Researcher: The target is Late endosomal/lysosomal adaptor and MAPK and MTOR activator 5, from Neocallimastigaceae.

Target sequence: MENQFENTIQKYSSMEDVKGILVTDNNGLCLGCKGTINSNKAAYVSSLVNRAQSISLDNSKPTISIETDNTNFLISSENEIMVALAKQKMNN

Starting nanobody, numbered sequentially along the chain: QVQLVESGGGVVQPGRSLRLSCAASGSTSSIYNMGWYRQAPGKQRELVASIYISDGGINYADSVKGRFTISRDNSKNTMYLQMNSLKPEDTAVYYCYAVVILSKTSNFLRLRLYWGQGTQVTVSS

Structure prediction before any mutation:
């Protein structure tokens, strides 16, 4: 678990537009966070993915993007972990 | 496009009640999730309560369980937060939010977050 978190953080921290990273398991346990996303968002992230899975025809966990005025969030899951990225919008 | 308008905030004494309303207009048929956040001065915005439209699932923050009730009137596209047994710690600006589905495929769910302007709740003697 620690090695998966460290590998995930290494993978994404080199991306220039990423301002925050949150990694959680399927039950909403925060495995780690960095930047603009707090660990207290872990339960919300897991809930979003799990409910999106429940409405898919093949019971798969889709990639989720959430657009806000200032930030785009991208949430994906693989191997029983979920990664949420906060990406800063360019030029307003 | 969804617009959200909050109402019902005010100043009350501890132990009293308030009922907040959030009226949604625009493309409301594609709402995925709605709820309330609050923000006290100097603190981060925190989730208070949420409701999922598809199955009616409801979540509350631990600090408000048993005192606050979220509900929705489908005929009016209005969500409510009944706040009983208010405490000074509940003092904050309360924001309603809505998460709207922009598009959905088997692999990808695109959502958009909309916020209201906020309504002040102050609990003090």
């Amino acid at each position: 678990m620690e090695n998966q978190f460290e590998n995930t953080i290494q993978k994404y921290s080199s991306m220039e537009d990423v301002k925050g990273i949150l990694v959680t398991d399927n039950n909403g346990l925060c495995l780690g966070c960095k930047g603009t996303i707090n660990s207290n968002k872990a339960a919300y992230v897991s809930s979003l993915v799990n409910r999106a899975q429940s409405i898919s025809l093949d019971n798969s966990k889709p990639t989720i993007s959430i657009e806000t005025d200032n930030t785009n969030f991208l949430i994906s899951s693989e191997n029983e972990i979920m990664v949420a990225l906060a990406k800063q919008k360019m030029n307003n | 496009q969804v617009q959200l308008v909050e109402s019902g905030g005010g100043v009350v004494q501890p132990g009293r009640s308030l009922r907040l309303s959030c009226a949604a207009s625009g493309s409301t048929s594609s709402i995925y999730n709605m709820g309330w956040y609050r923000q006290a001065p100097g603190k981060q915005r925190e989730l208070v309560a949420s409701i999922y439209i598809s199955d009616g699932g409801i979540n509350y923050a631990d600090s408000v369980k048993g005192r606050f009730t979220i509900s929705r009137d489908n005929s009016k596209n209005t969500m409510y937060l009944q706040m009983n047994s208010l405490k000074p710690e509940d003092t904050a600006v309360y924001y309603c939010y809505a998460v709207v589905i922009l598009s959905k495929t088997s692999n990808f769910l695109r959502l958009r977050l909309y916020w209201g302007q906020g309504t002040q709740v102050t609990v003090s003697s």

Modeller: All structures and outcomes here are computed predictions, with nothing measured in a lab.

Researcher: Does F108->Q + R112->Y, in the binder's CDR3, improve complementarity with the target?

Modeller: No, predicted binding worsens, so the starting design remains the reference, our best so far. F108 rests against target T63 and S65, while R112 contacts target E67 and T68 and forms a salt bridge with D69. Losing that charge pair may matter, but the variant has no reliable pose and neither substitution is isolated.

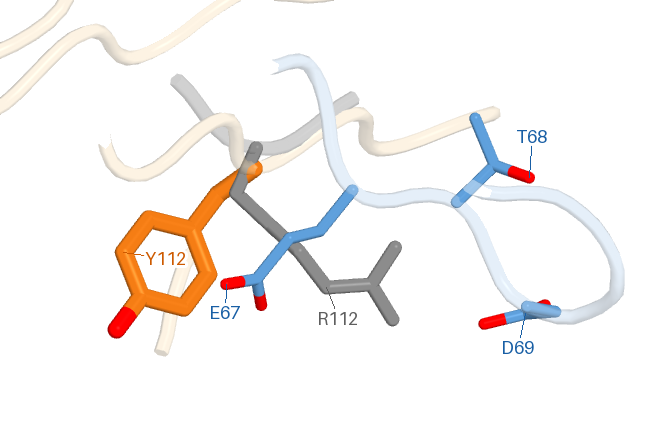
R112->Y on the reference pose, with the old side chain gray, the new one orange and target E67, T68 and D69 blue. The close-ups each come from a single predicted structure, whose polar contacts are dashed; the text follows the consensus of the predictions, so the two can differ.

Researcher: Would swapping the reference for the CDR3 variant K104->W + L111->W improve our hit?

Modeller: No, it is a predicted setback. K104 only grazes target I55, but L111 sits against target I64 and I66 and makes backbone hydrogen bonds with S65 and E67. The new contacts are uncertain, though tryptophan may be too bulky to lie along that target strand.

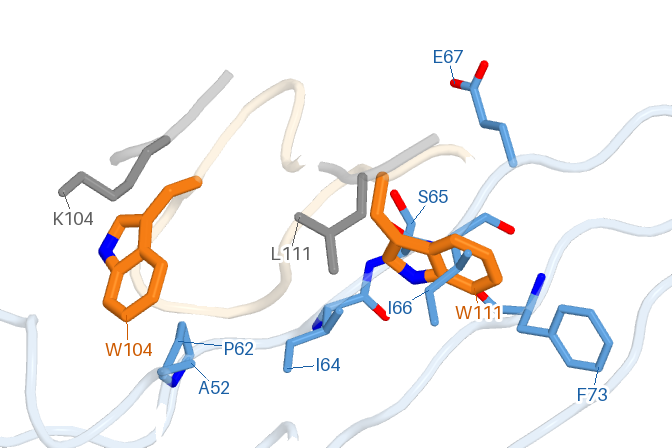
K104->W + L111->W on the reference pose, with target I64, S65, I66 and E67.

Researcher: How should L102->F + L113->I, also in CDR3, rank against the reference?

Modeller: Below it in predicted binding. L102 hardly reaches target E67, whereas L113 pairs with that residue's backbone and leans on target T68. Isoleucine branches closer to the backbone and might fit differently, but without a dependable pose the cause stays open.

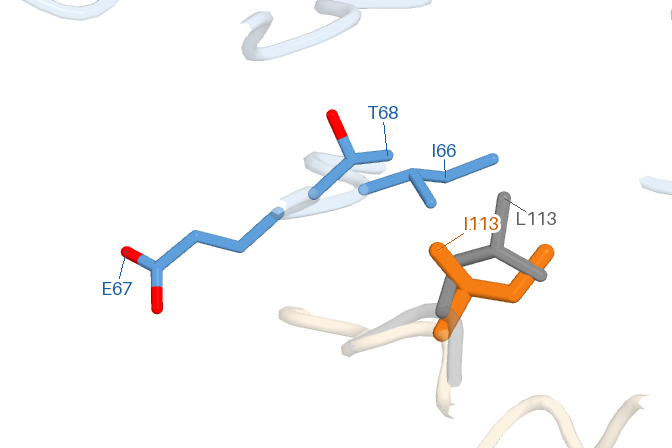
L113->I beside target I66, E67 and T68.

Researcher: Does Y97->F + N107->Y in CDR3 make the interface more complementary?

Modeller: No, modelled binding weakens. Y97 brushes target Y44, and N107 bonds backbone to backbone with target T63. Neither contact obviously needs the original side chain, and the variant cannot be placed confidently, so the loss is unexplained.

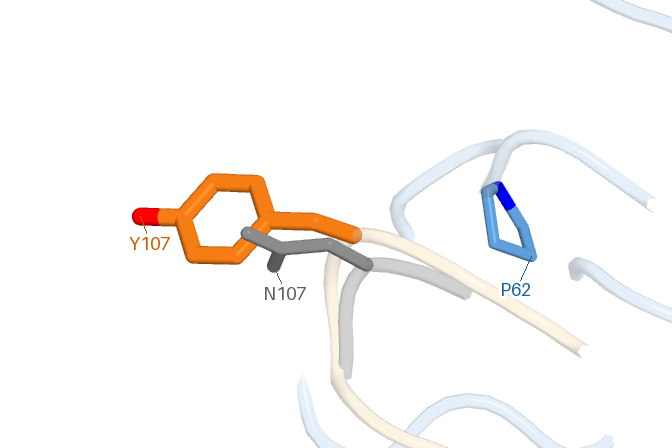
N107->Y near target P62.

Researcher: Would adopting Y52->S + L109->T, in CDR2 and CDR3, improve our hit?

Modeller: No, the prediction is a large setback. Y52 hydrogen-bonds to S47 and lies against R51 on the target helix. L109 contacts target I64 while its backbone pairs with T63 and S65. Both replacements are smaller and polar, which plausibly costs packing, although the variant's placement is unresolved.

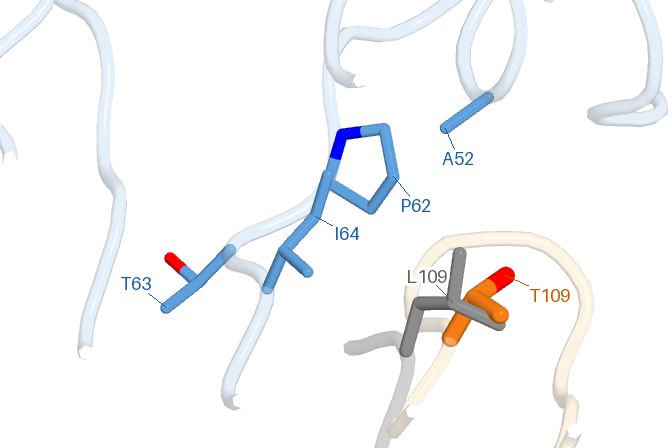
L109->T on the reference pose, with target A52, P62, T63 and I64.

Researcher: Where does Y32->I + L109->N, in CDR1 and CDR3, rank?

Modeller: Far below the reference in predicted binding, with no trustworthy pose. Y32 lies on target L48 and hydrogen-bonds to the backbone of L48 and A52. Isoleucine removes its ring and hydroxyl, while asparagine puts a polar group where L109 meets target I64. Either could contribute.

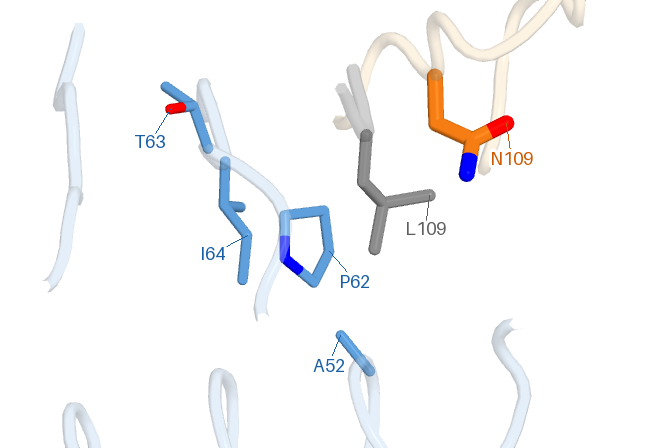
L109->N on the reference pose, with target A52, P62, T63 and I64.

Researcher: Does the binder substitution L111->P improve complementarity?

Modeller: No, binding is expected to worsen. L111 pairs with the backbone of target S65 and E67, as strands do in a sheet. Proline lacks the amide hydrogen for full pairing and restricts the backbone. That is a likely cause, though no reliable structure shows it.

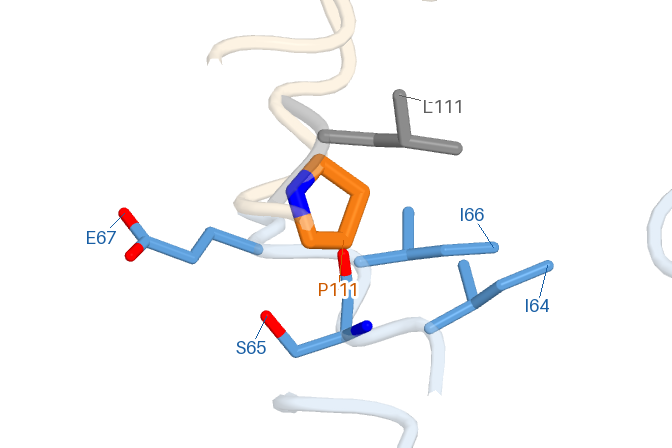
L111->P on the reference pose, along target I64, S65, I66 and E67.

Researcher: Would replacing the reference with its L109->Q variant help?

Modeller: No, it is a large predicted setback, with uncertain new contacts. This isolates binder position 109, next to target I64. Glutamine could in principle keep the backbone bonds, so I infer that the nonpolar side chain matters, consistent with the threonine and asparagine variants.

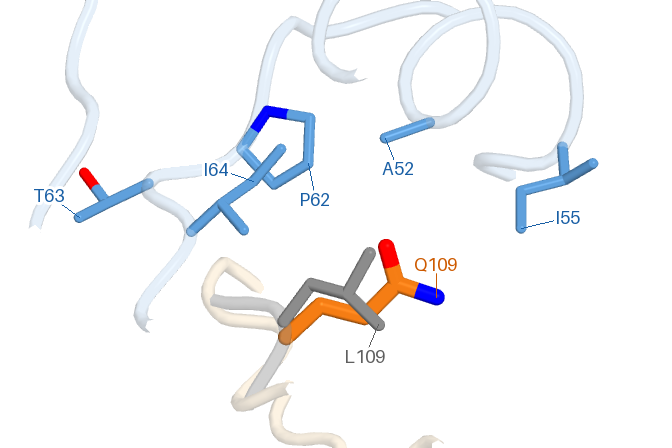
L109->Q on the reference pose, among target A52, I55, P62 and I64.

Researcher: How should the binder with only F108->L rank?

Modeller: Level with the reference in predicted binding, so it is not kept. Leucine holds the contact with target T63 and loses S65, while binder Y32 gains contact with target I55. An aromatic ring seems dispensable at 108.

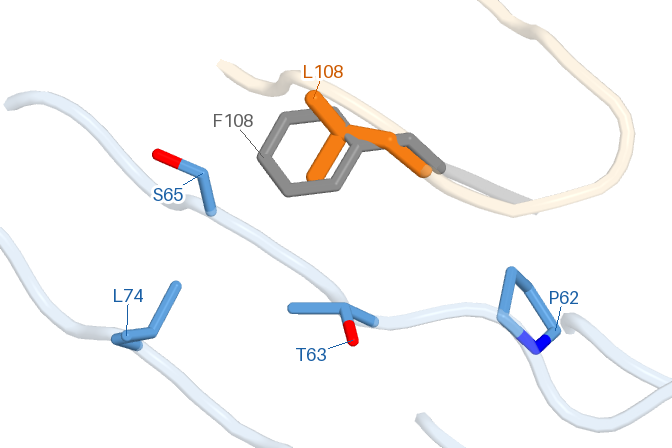
F108->L with target P62, T63, S65 and L74.

Researcher: Does R110->K in CDR3 improve the fit?

Modeller: No, predicted binding is about the same, and arginine stays. R110 forms a salt bridge with target E67, whereas lysine keeps the charge but only skims target S65 and E67. That particular bridge appears to add little.

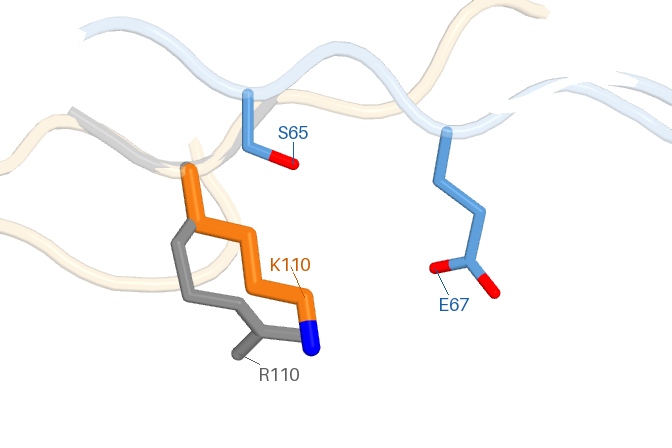
R110->K beside target S65 and E67.

Researcher: Would switching to the Y32->N + R112->H binder improve our hit?

Modeller: No, computed binding falls sharply. Asparagine removes the ring lying on target L48, and histidine, shorter than arginine and mostly neutral, is unlikely to keep the salt bridge to target D69. The pose is uncertain, and this trial cannot separate the two effects.

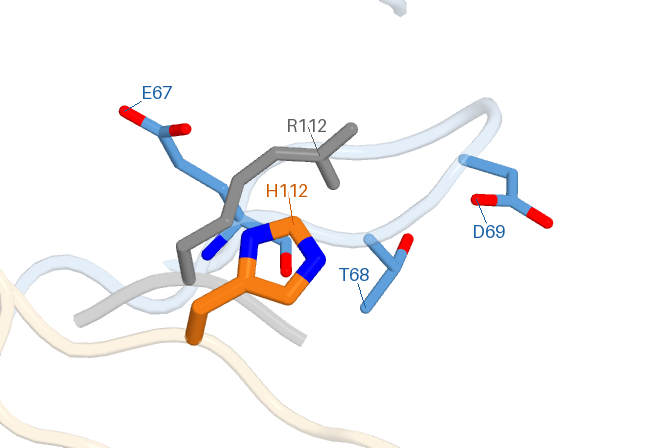
R112->H near target E67, T68 and D69.

Researcher: How does N33->E in CDR1 rank?

Modeller: Above the reference in predicted binding, and it becomes the new reference. Both asparagine and glutamate make only marginal contact with target Y44. The substitution adds length and a negative charge, but the contacts do not explain the gain.

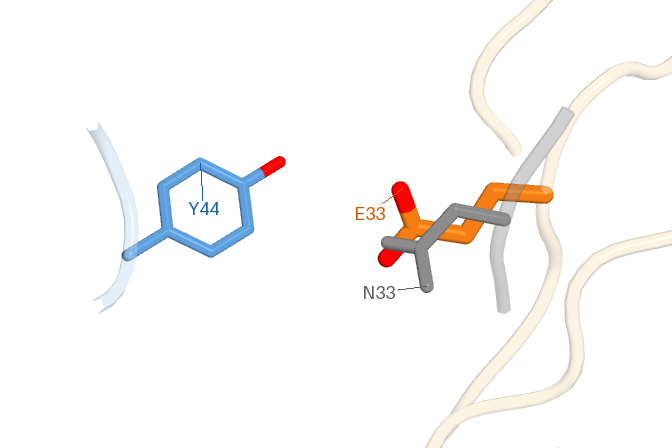
N33->E beside target Y44.

Researcher: Does adding Y52->W + N107->G to that binder improve complementarity?

Modeller: Yes, predicted binding improves, and both carry forward. Where Y52 rests on target R51, the larger tryptophan spreads across Y44, L48 and R51. G107 keeps the backbone bond to target T63. Binder Y32 also gains contact with target I55 and a hydrogen bond to the A52 backbone, and binder K104 bonds to the I55 backbone. Broader coverage of the helix may help, but so may glycine's flexibility.

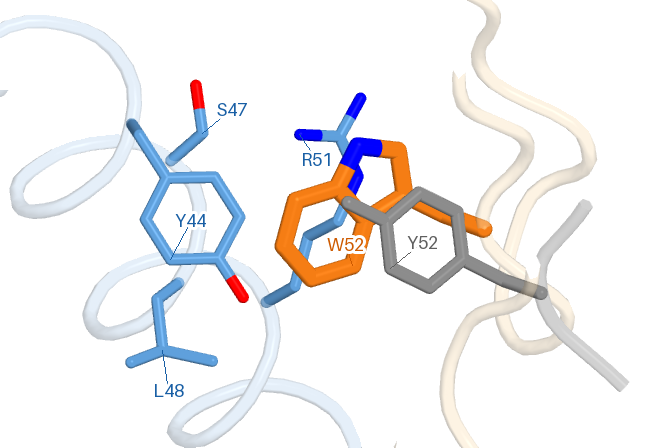
Y52->W with target Y44, S47, L48 and R51.

Researcher: Would trading this reference for its CDR3 variant S106->G + L111->R help?

Modeller: No, a large setback is predicted, with no dependable pose. S106 has only glancing contact with target L57 and D58. Arginine brings a charge to where L111 meets the nonpolar target residues I64 and I66, making it the likelier cause, though it is not isolated.

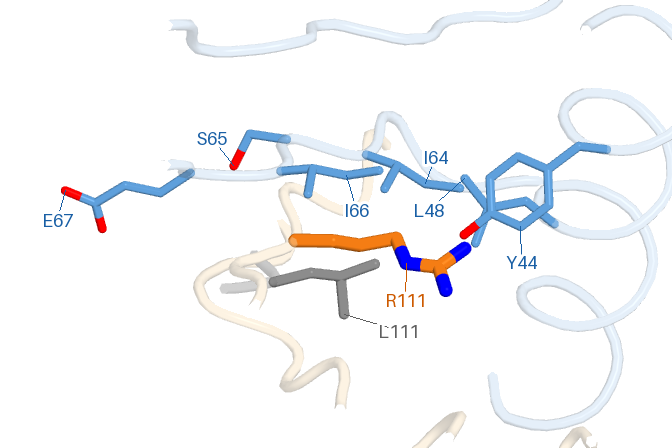
L111->R on the reference pose, with target Y44, L48, I64 and I66.

Researcher: Where does the binder rank with Y32->N as its only new substitution?

Modeller: Level with the reference in modelled binding, so tyrosine stays. Y32 contacts target L48 and I55 and hydrogen-bonds to the helix backbone, while asparagine just grazes I55. Binder W52 also loses target Y44. New contacts may compensate: binder S106 bonds to target D58, and binder R112 engages target T68 and the E67 backbone. This casts suspicion on R112->H in the earlier pair, although the reference has since changed.

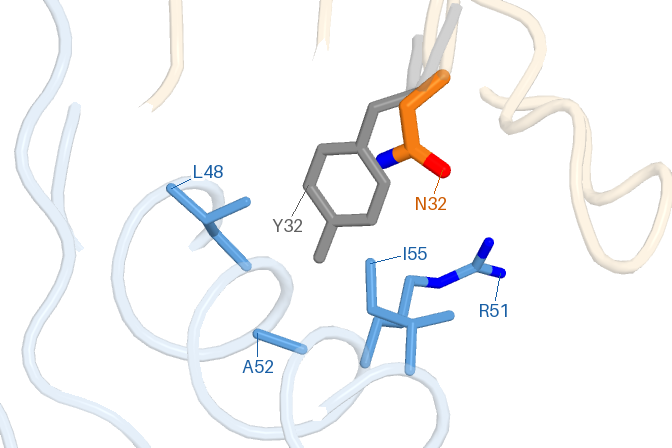
Y32->N facing target L48, R51, A52 and I55.

Researcher: Does V99->F in CDR3 improve complementarity?

Modeller: No, predicted binding worsens. Valine scarcely meets target Y44, whereas phenylalanine presses on target I66, and binder R112 gains backbone hydrogen bonds to target E67 and T68. These added contacts do not explain the decline, though the ring may be too large here.

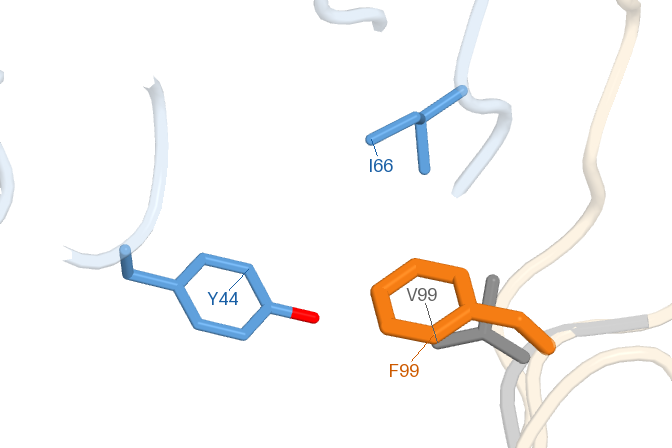
V99->F near target Y44 and I66.

Researcher: Would the CDR3 variant V99->L + L102->I give us a better hit?

Modeller: Yes, it is a predicted improvement and becomes the reference. L99 lightly touches target L48 and I66 as well as Y44. I102 has no steady target contact, giving up a faint one with E67, and binder R112 gains a salt bridge to target E67. Leucine might fill space without phenylalanine's bulk, but neither substitution can take sole credit.

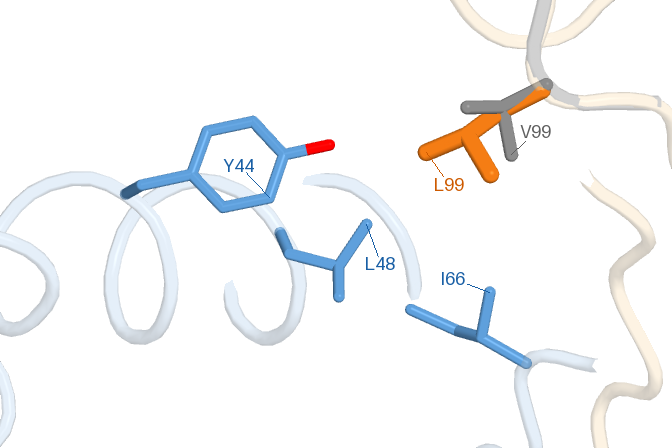
V99->L among target Y44, L48 and I66.

Researcher: How should the binder with Y32->F rank against this reference?

Modeller: Above it in predicted binding, so it is kept. Phenylalanine retains the ring contacts with target L48, R51, A52 and I55 but drops the hydrogen bonds to their stretch of backbone. Binder D55 and L109 lose packing against target R51 and I64, respectively. I infer that in this largely nonpolar patch, the hydroxyl's bonds do not repay the cost of taking it out of water.

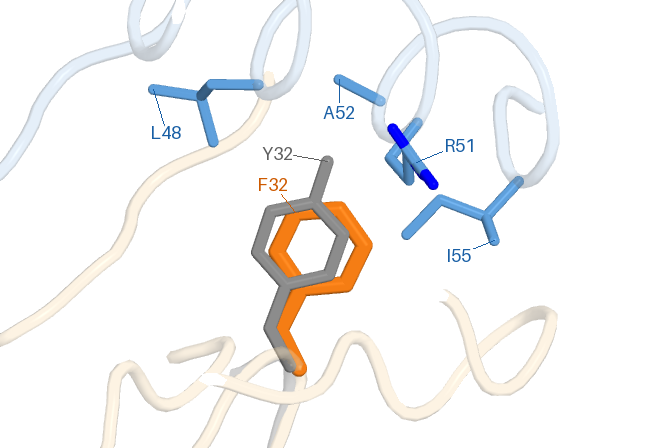
Y32->F facing target L48, R51, A52 and I55.

Researcher: Which design is best overall?

Modeller: The one carrying Y32->F + N33->E + Y52->W + V99->L + L102->I + N107->G. Its predicted binding is far better than the starting design's, and its interface is modelled with confidence.

Final sequence: QVQLVESGGGVVQPGRSLRLSCAASGSTSSIFEMGWYRQAPGKQRELVASIWISDGGINYADSVKGRFTISRDNSKNTMYLQMNSLKPEDTAVYYCYALVIISKTSGFLRLRLYWGQGTQVTVSS

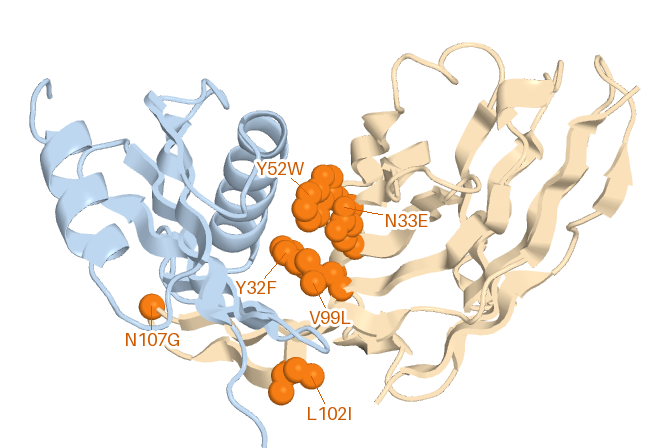
The final complex, with the target pale blue, the binder pale orange and side chains that differ from the start as orange spheres.

Researcher: What does this target want from a binder?

Modeller: The predictions favor a CDR3 that runs alongside the target strand, with binder G107, L109, L111 and L113 making backbone bonds to target T63, S65 and E67. Leucine is favored at 109, which ends up against target A52, I55 and P62, and at 111, against target I64 and I66. Binder R112 supplies a positive charge for target E67, while binder 108 accepts leucine and 110 accepts lysine.

On the target helix, they favor aromatic coverage, with binder F32 over L48, R51, A52 and I55, and binder W52 over Y44, S47, L48 and R51. Acidic residues flank these rings: in the final model, binder E33 hydrogen-bonds to target Y44 and binder D55 forms a salt bridge with target R51. The support for W52, G107, L99 and I102 comes only from paired substitutions.

In the binder, the predictions argue against polar side chains at 109, proline at 111 and phenylalanine at 99. Less directly, paired trials also warn against bulk or charge at 111 and against giving up arginine at 112.